Designing a nanobody against the C-terminal domain of MscS

The target is a bacterial protein annotated as containing the C-terminal domain of the mechanosensitive ion channel MscS, and the sequence used may be only one domain of it.

Target sequence: MSLLIPIGVSYDSDPDRVEKILVQEAQKAAGEIAGFLKEPPPFVRFIPGFGDSSLNFTLICQIAEYVDQYLVQHELRKRIFKRFKEEGIEIPFPIRTVYLKQAKEQI

The binder is a nanobody of 117 residues, with this starting sequence: QVQLQESGGGLVQAGGSLRLSCAASGSIVSNNIMGWYRQAPGKQRELVAVIIIEEINYADSVKGRFTISRDNAKNTVYLQMDSLRPEDTAVYYCNAIDVNRGGVEYWGQGTQVTVSS

This is the structural model for those sequences.
């Protein structure tokens, strides 16, 4: 099942560089975090894009089970935050934390 | 393979309305990323509106005038365009991103919207 993680960065950031870093961290984490599937590989889109105070991306991951979303989001956000600090990528304040569920086929 | 087909474009006077439709040949609309983009002559393609699963976002230039919606039973996405302006003149493209298939993208062939003063 798919897990969609919203990520925001400052307008000073290079979108191509941010996308590359997010993909690298997600691909690395898929080999290390329980329930985070390697296939299909995680990917990033610059969507919804330009926000009020941030450049907004969606990181798409595959997880084995619904409950895996909590561990995967927790660990992956920590890795991304650390990597952004190392790369000098600013996260604008305030930081939004949104849990997006991949809806079951119920509506 | 999913195919997307836009319809509903045309010539309209400023202040008028159009409703664009995007019919998908496969079941893609309900649990994916669905968007409308536009490209004016000599400009880059830009996002107009997007549905990310259940969340909706609009470009600032169309907020309050345009409304994206979907009909999952008809596998169709709509763009209601009200209070049209000459600067809305563009080819409008439907886009789908399959989040379960590694982000495979599908594009329609586009529909022309021309807004005259």
């Amino acid at each position: 099942m798919s897990l969609l993680i919203p990520i925001g960065v400052s307008y000073d950031s290079d979108p191509d560089r941010v996308e590359k870093i997010l993909v690298q961290e997600a691909q690395k984490a898929a080999g290390e975090i329980a329930g985070f599937l390697k296939e299909p590989p995680p990917f990033v889109r610059f969507i919804p894009g330009f926000g009020d105070s941030s450049l907004n991306f969606t990181l798409i991951c595959q997880i084995a089970e619904y409950v895996d979303q909590y561990l995967v989001q927790h660990e992956l956000r920590k890795r991304i935050f650390k990597r952004f600090k190392e790369e000098g990528i600013e996260i604008p304040f305030p930081i939004r934390t949104v849990y997006l569920k991949q809806a079951k086929e119920q509506i | 393979q999913v195919q997307l087909q836009e319809s509903g474009g045309g010539l309209v006077q400023a202040g008028g309305s159009l409703r664009l439709s995007c019919a998908a040949s496969g079941s893609i609309v309900s649990n994916n990323i669905m968007g409308w983009y536009r490209q004016a002559p000599g400009k880059q393609r830009e996002l107009v509106a997007v549905i990310i699963i259940e969340e909706i976002n609009y470009a600032d230039s169309v907020k309050g005038r345009f409304t994206i919606s979907r009909d999952n039973a008809k596998n169709t996405v709509y763009l209601q365009m009200d209070s049209l302006r000459p600067e809305d003149t563009a080819v409008y493209y439907c886009n789908a991103i399959d989040v379960n298939r590694g982000g495979v993208e599908y594009w329609g062939q586009g529909t022309q919207v021309t807004v005259s003063s």

The site is a patch of target strands bearing Ser2, Leu4, Phe43, Arg45, Ile60 and Gln62, with loops that supply Pro40, Pro41, Ile47 and Pro48. Numbering runs sequentially along each chain and follows no antibody scheme. The structures are computed rather than measured, so every effect on binding is a prediction. Substitutions are always in the binder, and each trial is made on and compared with the current lead, the best design so far.

Problem 1. Ile33, in CDR1 of the starting design, rests against the target's Ile47. What does Ile33Asp do?

Solution. Predicted affinity is far lower, and the variant has no reliable pose. A carboxylate beside a hydrocarbon side chain probably gives up water without finding a polar partner. The starting design remains the current lead.

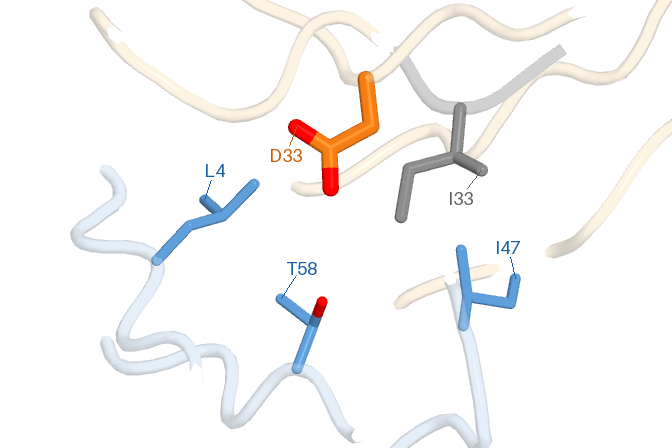
Ile33Asp near Leu4, Ile47 and Thr58, with the old side chain gray, the new one orange and target residues blue. Each close-up shows one of several predicted models, with close polar atoms joined by dashes; the text follows the consensus of the predictions, so the two can differ.

Problem 2. Ile52 in CDR2 lies against the target's Ile47 and Pro48. How does Ile52Phe fare?

Solution. It scores far below the current lead and is dropped. The complex cannot be modelled with confidence. Both side chains are hydrophobic, so the likely difficulty is fitting a broad, rigid ring into the space of an isoleucine.

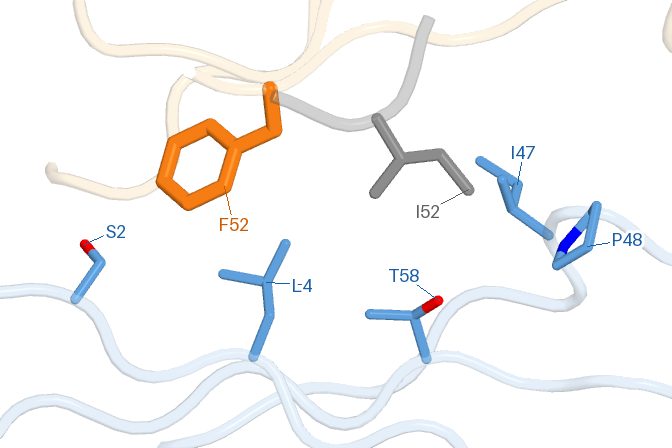
Ile52Phe with target residues Leu4, Ile47, Pro48 and Thr58.

Problem 3. Glu55 in CDR2 has no lasting contact with the target. What is the effect of Glu55Trp?

Solution. The substitution is predicted to be severely damaging and is not kept. No dependable pose emerges, and the contacts do not explain the loss.

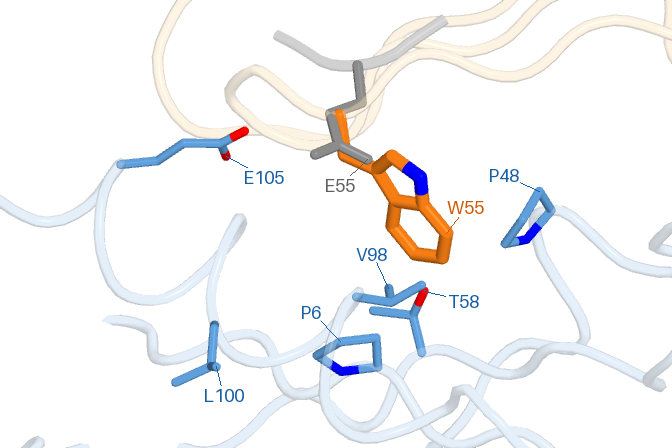
Glu55Trp with target residues including Pro6, Pro48 and Thr58.

Problem 4. In CDR3, the backbone of Gly103 hydrogen-bonds to the target's Arg45, and Glu105 forms a salt bridge with the same arginine. What happens when Gly103Ile and Glu105Ile are combined with Glu55Asp, at the position without a steady contact?

Solution. The variant is predicted to bind far worse, so all three are discarded. Its placement is uncertain. Isoleucine cannot pair with the charge of Arg45, and it restricts a backbone that glycine leaves flexible. Either could matter, but no single substitution can be blamed.

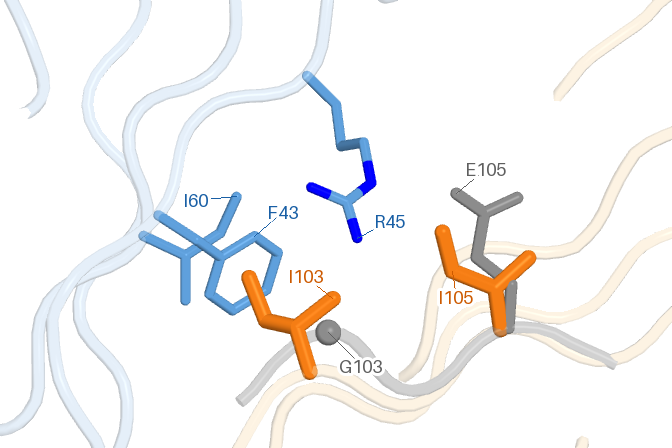
Gly103Ile and Glu105Ile laid onto the earlier design's pose, beside target residues Phe43, Arg45 and Ile60.

Problem 5. Val99 in CDR3 touches the target's Ser2 and Ile60, while its backbone hydrogen-bonds to Ser2 and Gln62. What follows from Val99Tyr?

Solution. Predicted binding is greatly impaired, and the current lead stands. The model settles on no clear pose. With the backbone held close to the target's strands, a large ring may be hard to accommodate.

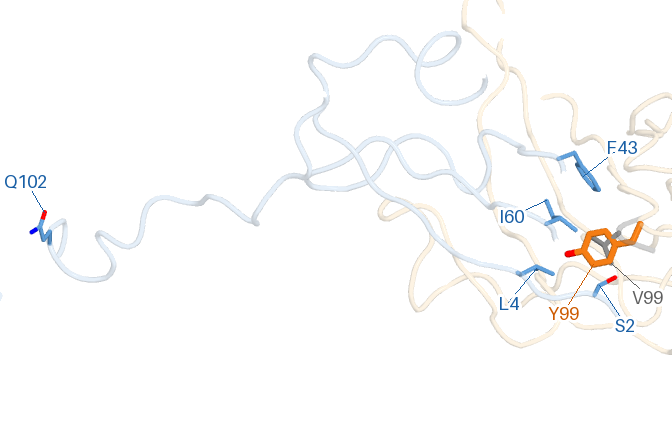
Val99Tyr with target residues Ser2, Leu4, Phe43 and Ile60.

Problem 6. Val50 in CDR2 meets the target's Ile47 and Pro48. How does Val50Met compare?

Solution. It scores below the current lead, and valine stays. There is no trustworthy pose to inspect, but a compact, branched side chain may fit this loop more neatly than a long, flexible one.

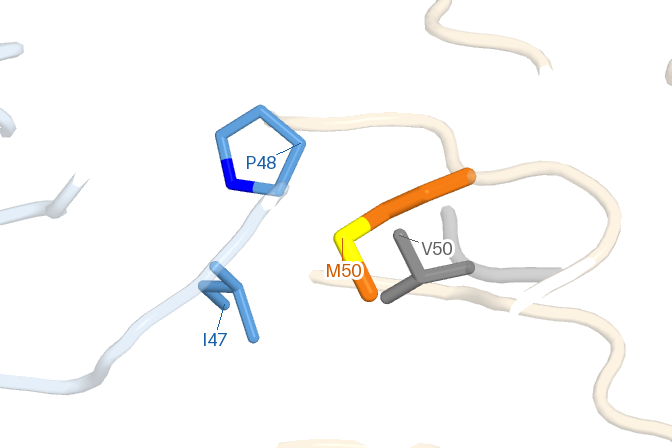
Val50Met with target residues Ile47 and Pro48.

Problem 7. Glu54 in CDR2 makes no consistent contact with the target. What does Glu54Phe do?

Solution. Predicted affinity is lower, and the substitution is set aside. The binding arrangement is unresolved, and no lost contact accounts for the result.

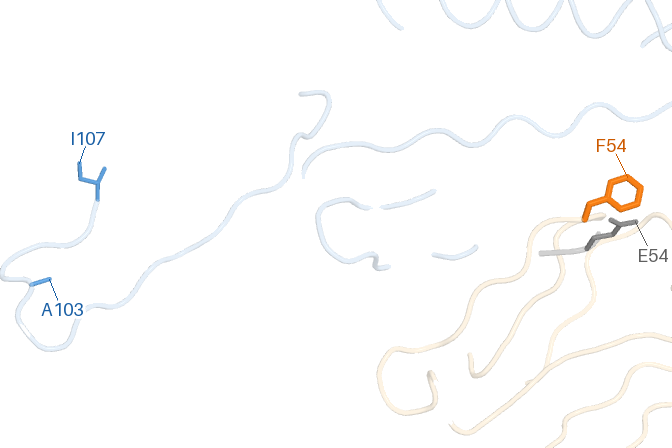
Glu54Phe with target residues Ala103 and Ile107.

Problem 8. Gly103 reaches the target's Arg45 through a backbone hydrogen bond. What is the effect of Gly103Tyr alone?

Solution. It is predicted to be strongly damaging, so glycine is retained. The variant cannot be placed reliably. This part of CDR3 may need glycine's small size or backbone freedom, which would also fit the isoleucine result in trial 4.

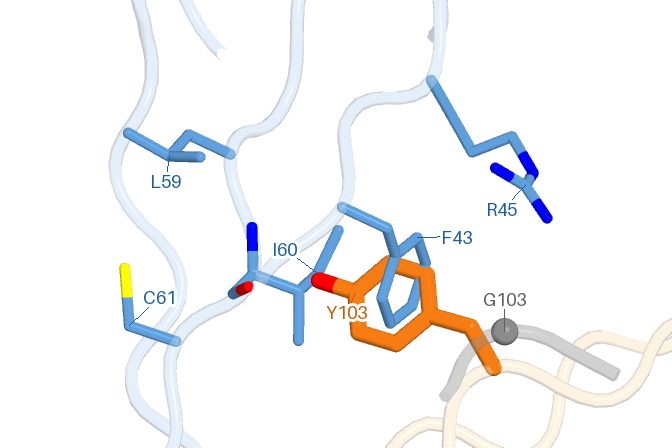
Gly103Tyr laid onto the earlier design's pose, near target residues Phe43, Arg45 and Ile60.

Problem 9. Ile52 touches the target's Ile47 and Pro48, Ile53 touches Leu4, and Ile97 in CDR3 lies against Phe43 and Arg45. How do Ile52Trp, Ile53Tyr and Ile97Asp fare together?

Solution. The combination scores far below the current lead and goes no further. It yields no credible pose. Crowding at position 52 would agree with trial 2, and aspartate removes a hydrophobic partner for Phe43, but these effects cannot be separated.

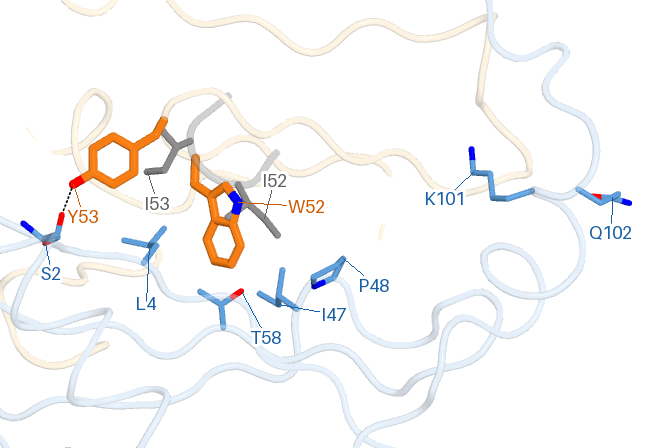
Ile52Trp and Ile53Tyr with target residues including Leu4, Ile47 and Pro48.

Problem 10. Gly102 in CDR3 only grazes the target's Pro40 and Phe43. What comes of Gly102Tyr?

Solution. The variant is predicted to bind worse and is not carried forward. Tyr102 does hydrogen-bond to the target's Glu39 and lie against Pro40 and Pro41. These added contacts do not explain the decline, though accommodating the ring may cost more than they return.

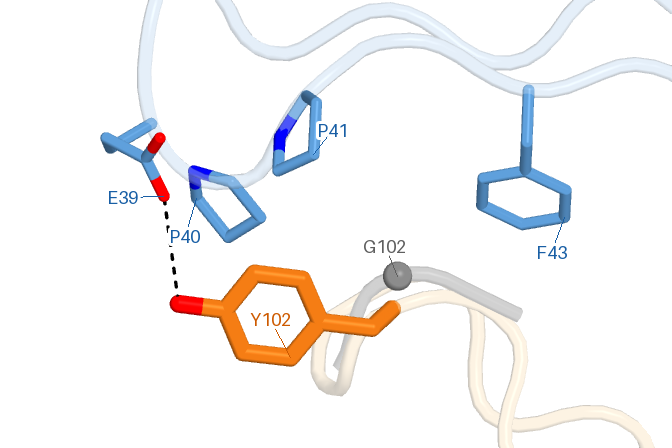
Gly102Tyr with target residues Glu39, Pro40, Pro41 and Phe43.

Problem 11. Val99 sits against the target's Ser2 and Ile60, with backbone bonds to Ser2 and Gln62. What does Val99Gln do?

Solution. It is predicted to impair binding, leaving the starting design as the current lead. The pose is doubtful. A polar amide is probably a poorer neighbor for Ile60 than valine's hydrocarbon.

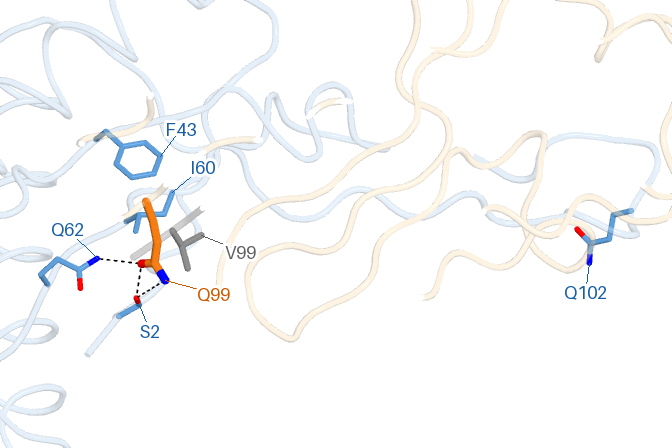
Val99Gln with target residues Ser2, Phe43, Ile60 and Gln62.

Problem 12. Ile53 in CDR2 leans on the target's Leu4. What is the effect of Ile53Arg?

Solution. Predicted affinity is higher, and this variant becomes the current lead. Arg53 keeps the contact with Leu4 and adds a hydrogen bond to the backbone of Ser2. The pose shifts, and the binder's Ile33 leaves Ile47. Arginine probably suits the spot because its hydrocarbon stem can cover a leucine while its tip reaches a backbone oxygen.

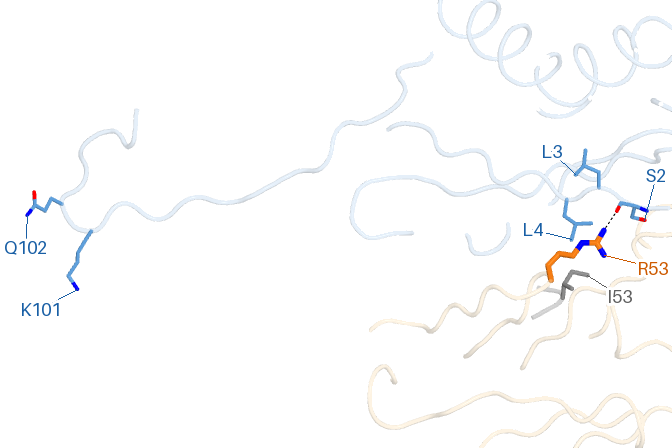
Ile53Arg with target residues including Ser2, Leu3 and Leu4.

Problem 13. In the current lead, Ile52 touches the target's Ile47 and Pro48, and Arg53 engages Ser2 and Leu4. Val99 contacts Ser2, Leu4 and Ile60, with a backbone bond to Gln62. What do Ile52Leu, Arg53Leu and Val99Phe do together?

Solution. The set is predicted to be very damaging and is discarded. No convincing pose is found. Leucine cannot make the side-chain hydrogen bond of Arg53, and a ring at position 99 may fit poorly, but the trial isolates neither cause.

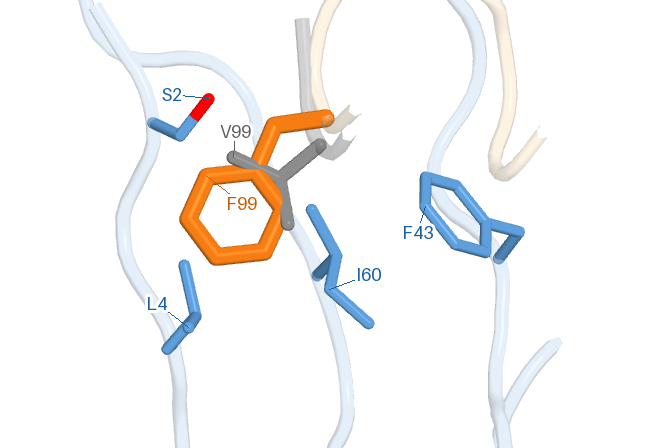
Val99Phe laid onto the earlier design's pose, with target residues Ser2, Leu4, Phe43 and Ile60.

Problem 14. Val99 lies against the target's Ser2, Leu4 and Ile60 and bonds to Gln62 through its backbone. How does Val99Tyr fare with Arg53 present?

Solution. It scores below the current lead and is again left out. Tyr99 keeps the same partners, and the binder's Lys63 even gains a salt bridge to the target's Asp52. The contacts alone do not account for the drop, although both tyrosine trials suggest that the ring is an awkward fit.

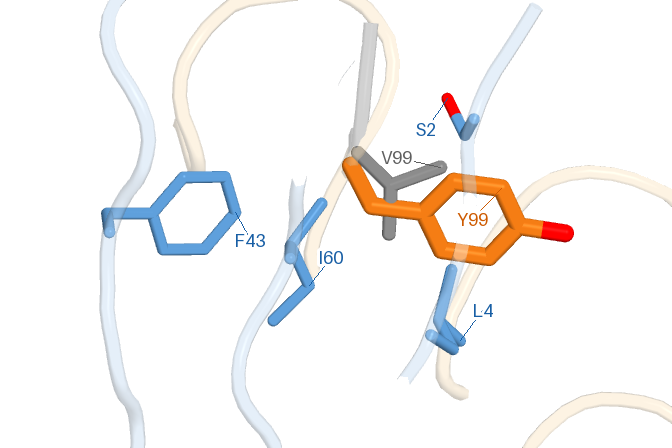
Val99Tyr with target residues Ser2, Leu4, Phe43 and Ile60.

Problem 15. Gly102 now brushes the target's Phe43 and Arg45. What follows from Gly102Phe?

Solution. Predicted affinity is lower, so the current lead is unchanged. Phe102 settles against Pro40 and Pro41, much as tyrosine did. Covering these prolines with an aromatic ring apparently does not repay the added bulk.

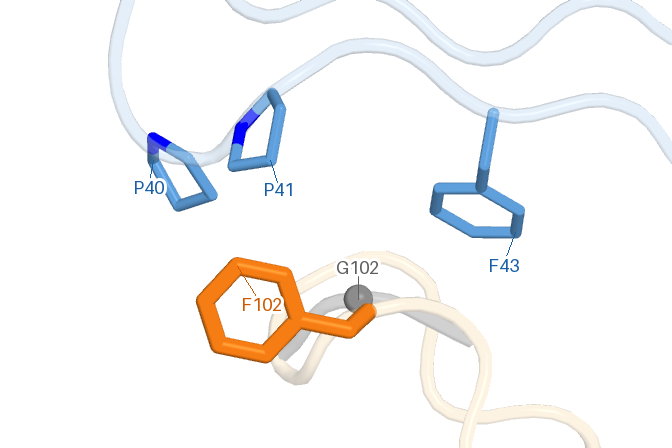
Gly102Phe with target residues Pro40, Pro41 and Phe43.

Problem 16. Gly102 has only faint contact with the target's Phe43 and Arg45. What does Gly102Thr do?

Solution. It is predicted to be advantageous and joins Arg53 in the current lead. Thr102 hydrogen-bonds to the backbone of Pro41 and fits against Phe43, while the binder's Gly103 loses its backbone bond to Arg45. Threonine probably succeeds where the rings did not because it offers a hydroxyl and a methyl group close to its own backbone.

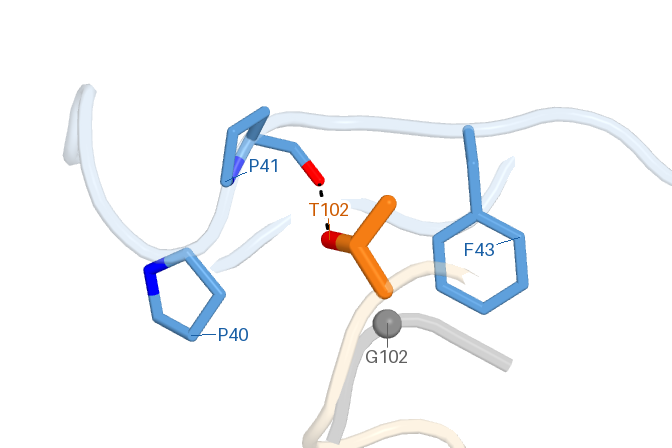
Gly102Thr with target residues Pro40, Pro41 and Phe43.

Problem 17. In CDR3, Asp98 skims the target's Phe43, and Asn100 lightly touches Ser2, Pro40 and Gln62. Val99 contacts Ser2, Leu4 and Ile60, with its backbone bond to Gln62. How do Asp98Met, Val99Leu and Asn100Gln fare together?

Solution. The variant is predicted to bind better, and all three are kept. Leu99 retains valine's partners, Met98 still only skims Phe43, and Gln100 stays peripheral while just reaching Met1 as well. Ile33 loses a contact it had made with the target's Leu4. Arg53 loses a hydrogen bond to Ser2, although the final model still shows it bonded to that residue's backbone. Leucine may fill the hydrophobic patch more fully, or removing the charge of Asp98 may help, but the credit belongs to the set.

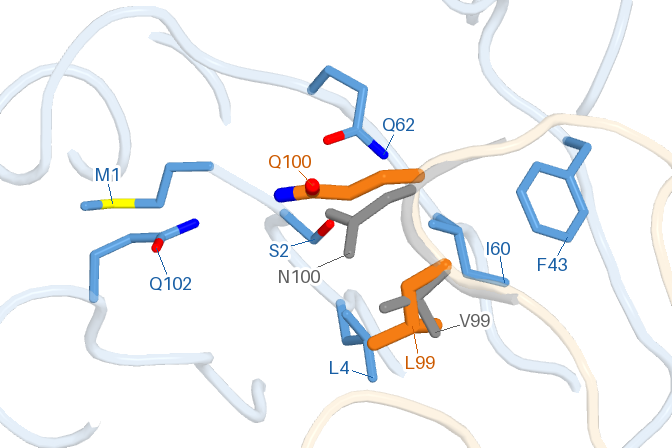
Val99Leu and Asn100Gln, with the old binder laid onto the new pose, near target residues including Ser2, Leu4, Ile60 and Gln62.

The best design overall carries Ile53Arg, Asp98Met, Val99Leu, Asn100Gln and Gly102Thr. It is predicted to bind far better than the starting design, and its interface is modelled with confidence.

Final sequence: QVQLQESGGGLVQAGGSLRLSCAASGSIVSNNIMGWYRQAPGKQRELVAVIIREEINYADSVKGRFTISRDNAKNTVYLQMDSLRPEDTAVYYCNAIMLQRTGVEYWGQGTQVTVSS

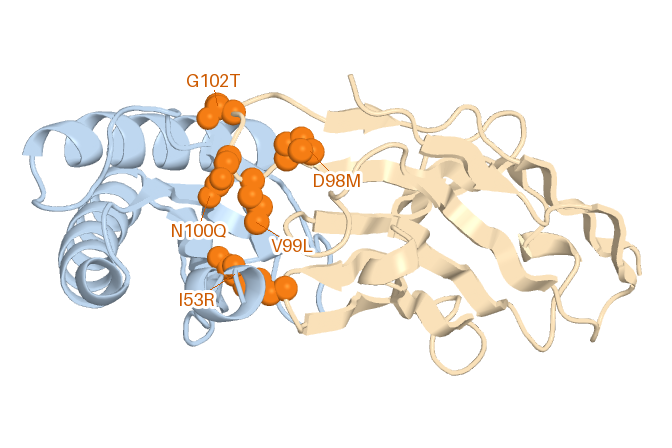
The whole final complex, with the target pale blue, the binder pale orange and side chains that differ from the start as orange spheres.

Against this target, the predictions favor modest aliphatic side chains on the hydrophobic surfaces. The binder's Leu47, Val50, Ile52 and Asn57 cover the target's Ile47 and Pro48 loop, with valine preferred to methionine at position 50 and isoleucine to phenylalanine at 52. Ile97 lies across Phe43 and Arg45. Position 99 suits valine or, in the final combination, leucine, meeting Leu4 and Ile60 while its backbone bonds to Gln62.

Polar groups are favored where they find a specific partner: arginine at 53 for the Ser2 backbone and threonine at 102 for the Pro41 backbone. The salt bridge from Glu105 to Arg45 persists, though it is never tested alone. The binder's Asp60 remains near the like charge of the target's Asp52, and relieving that is untested.

The predictions argue against aromatic rings at binder positions 52, 54, 55, 99, 102 and 103, against aspartate at 33 and against glutamine at 99. They favor side chains that fit the available space, since extra contacts from a larger residue do not by themselves raise predicted affinity.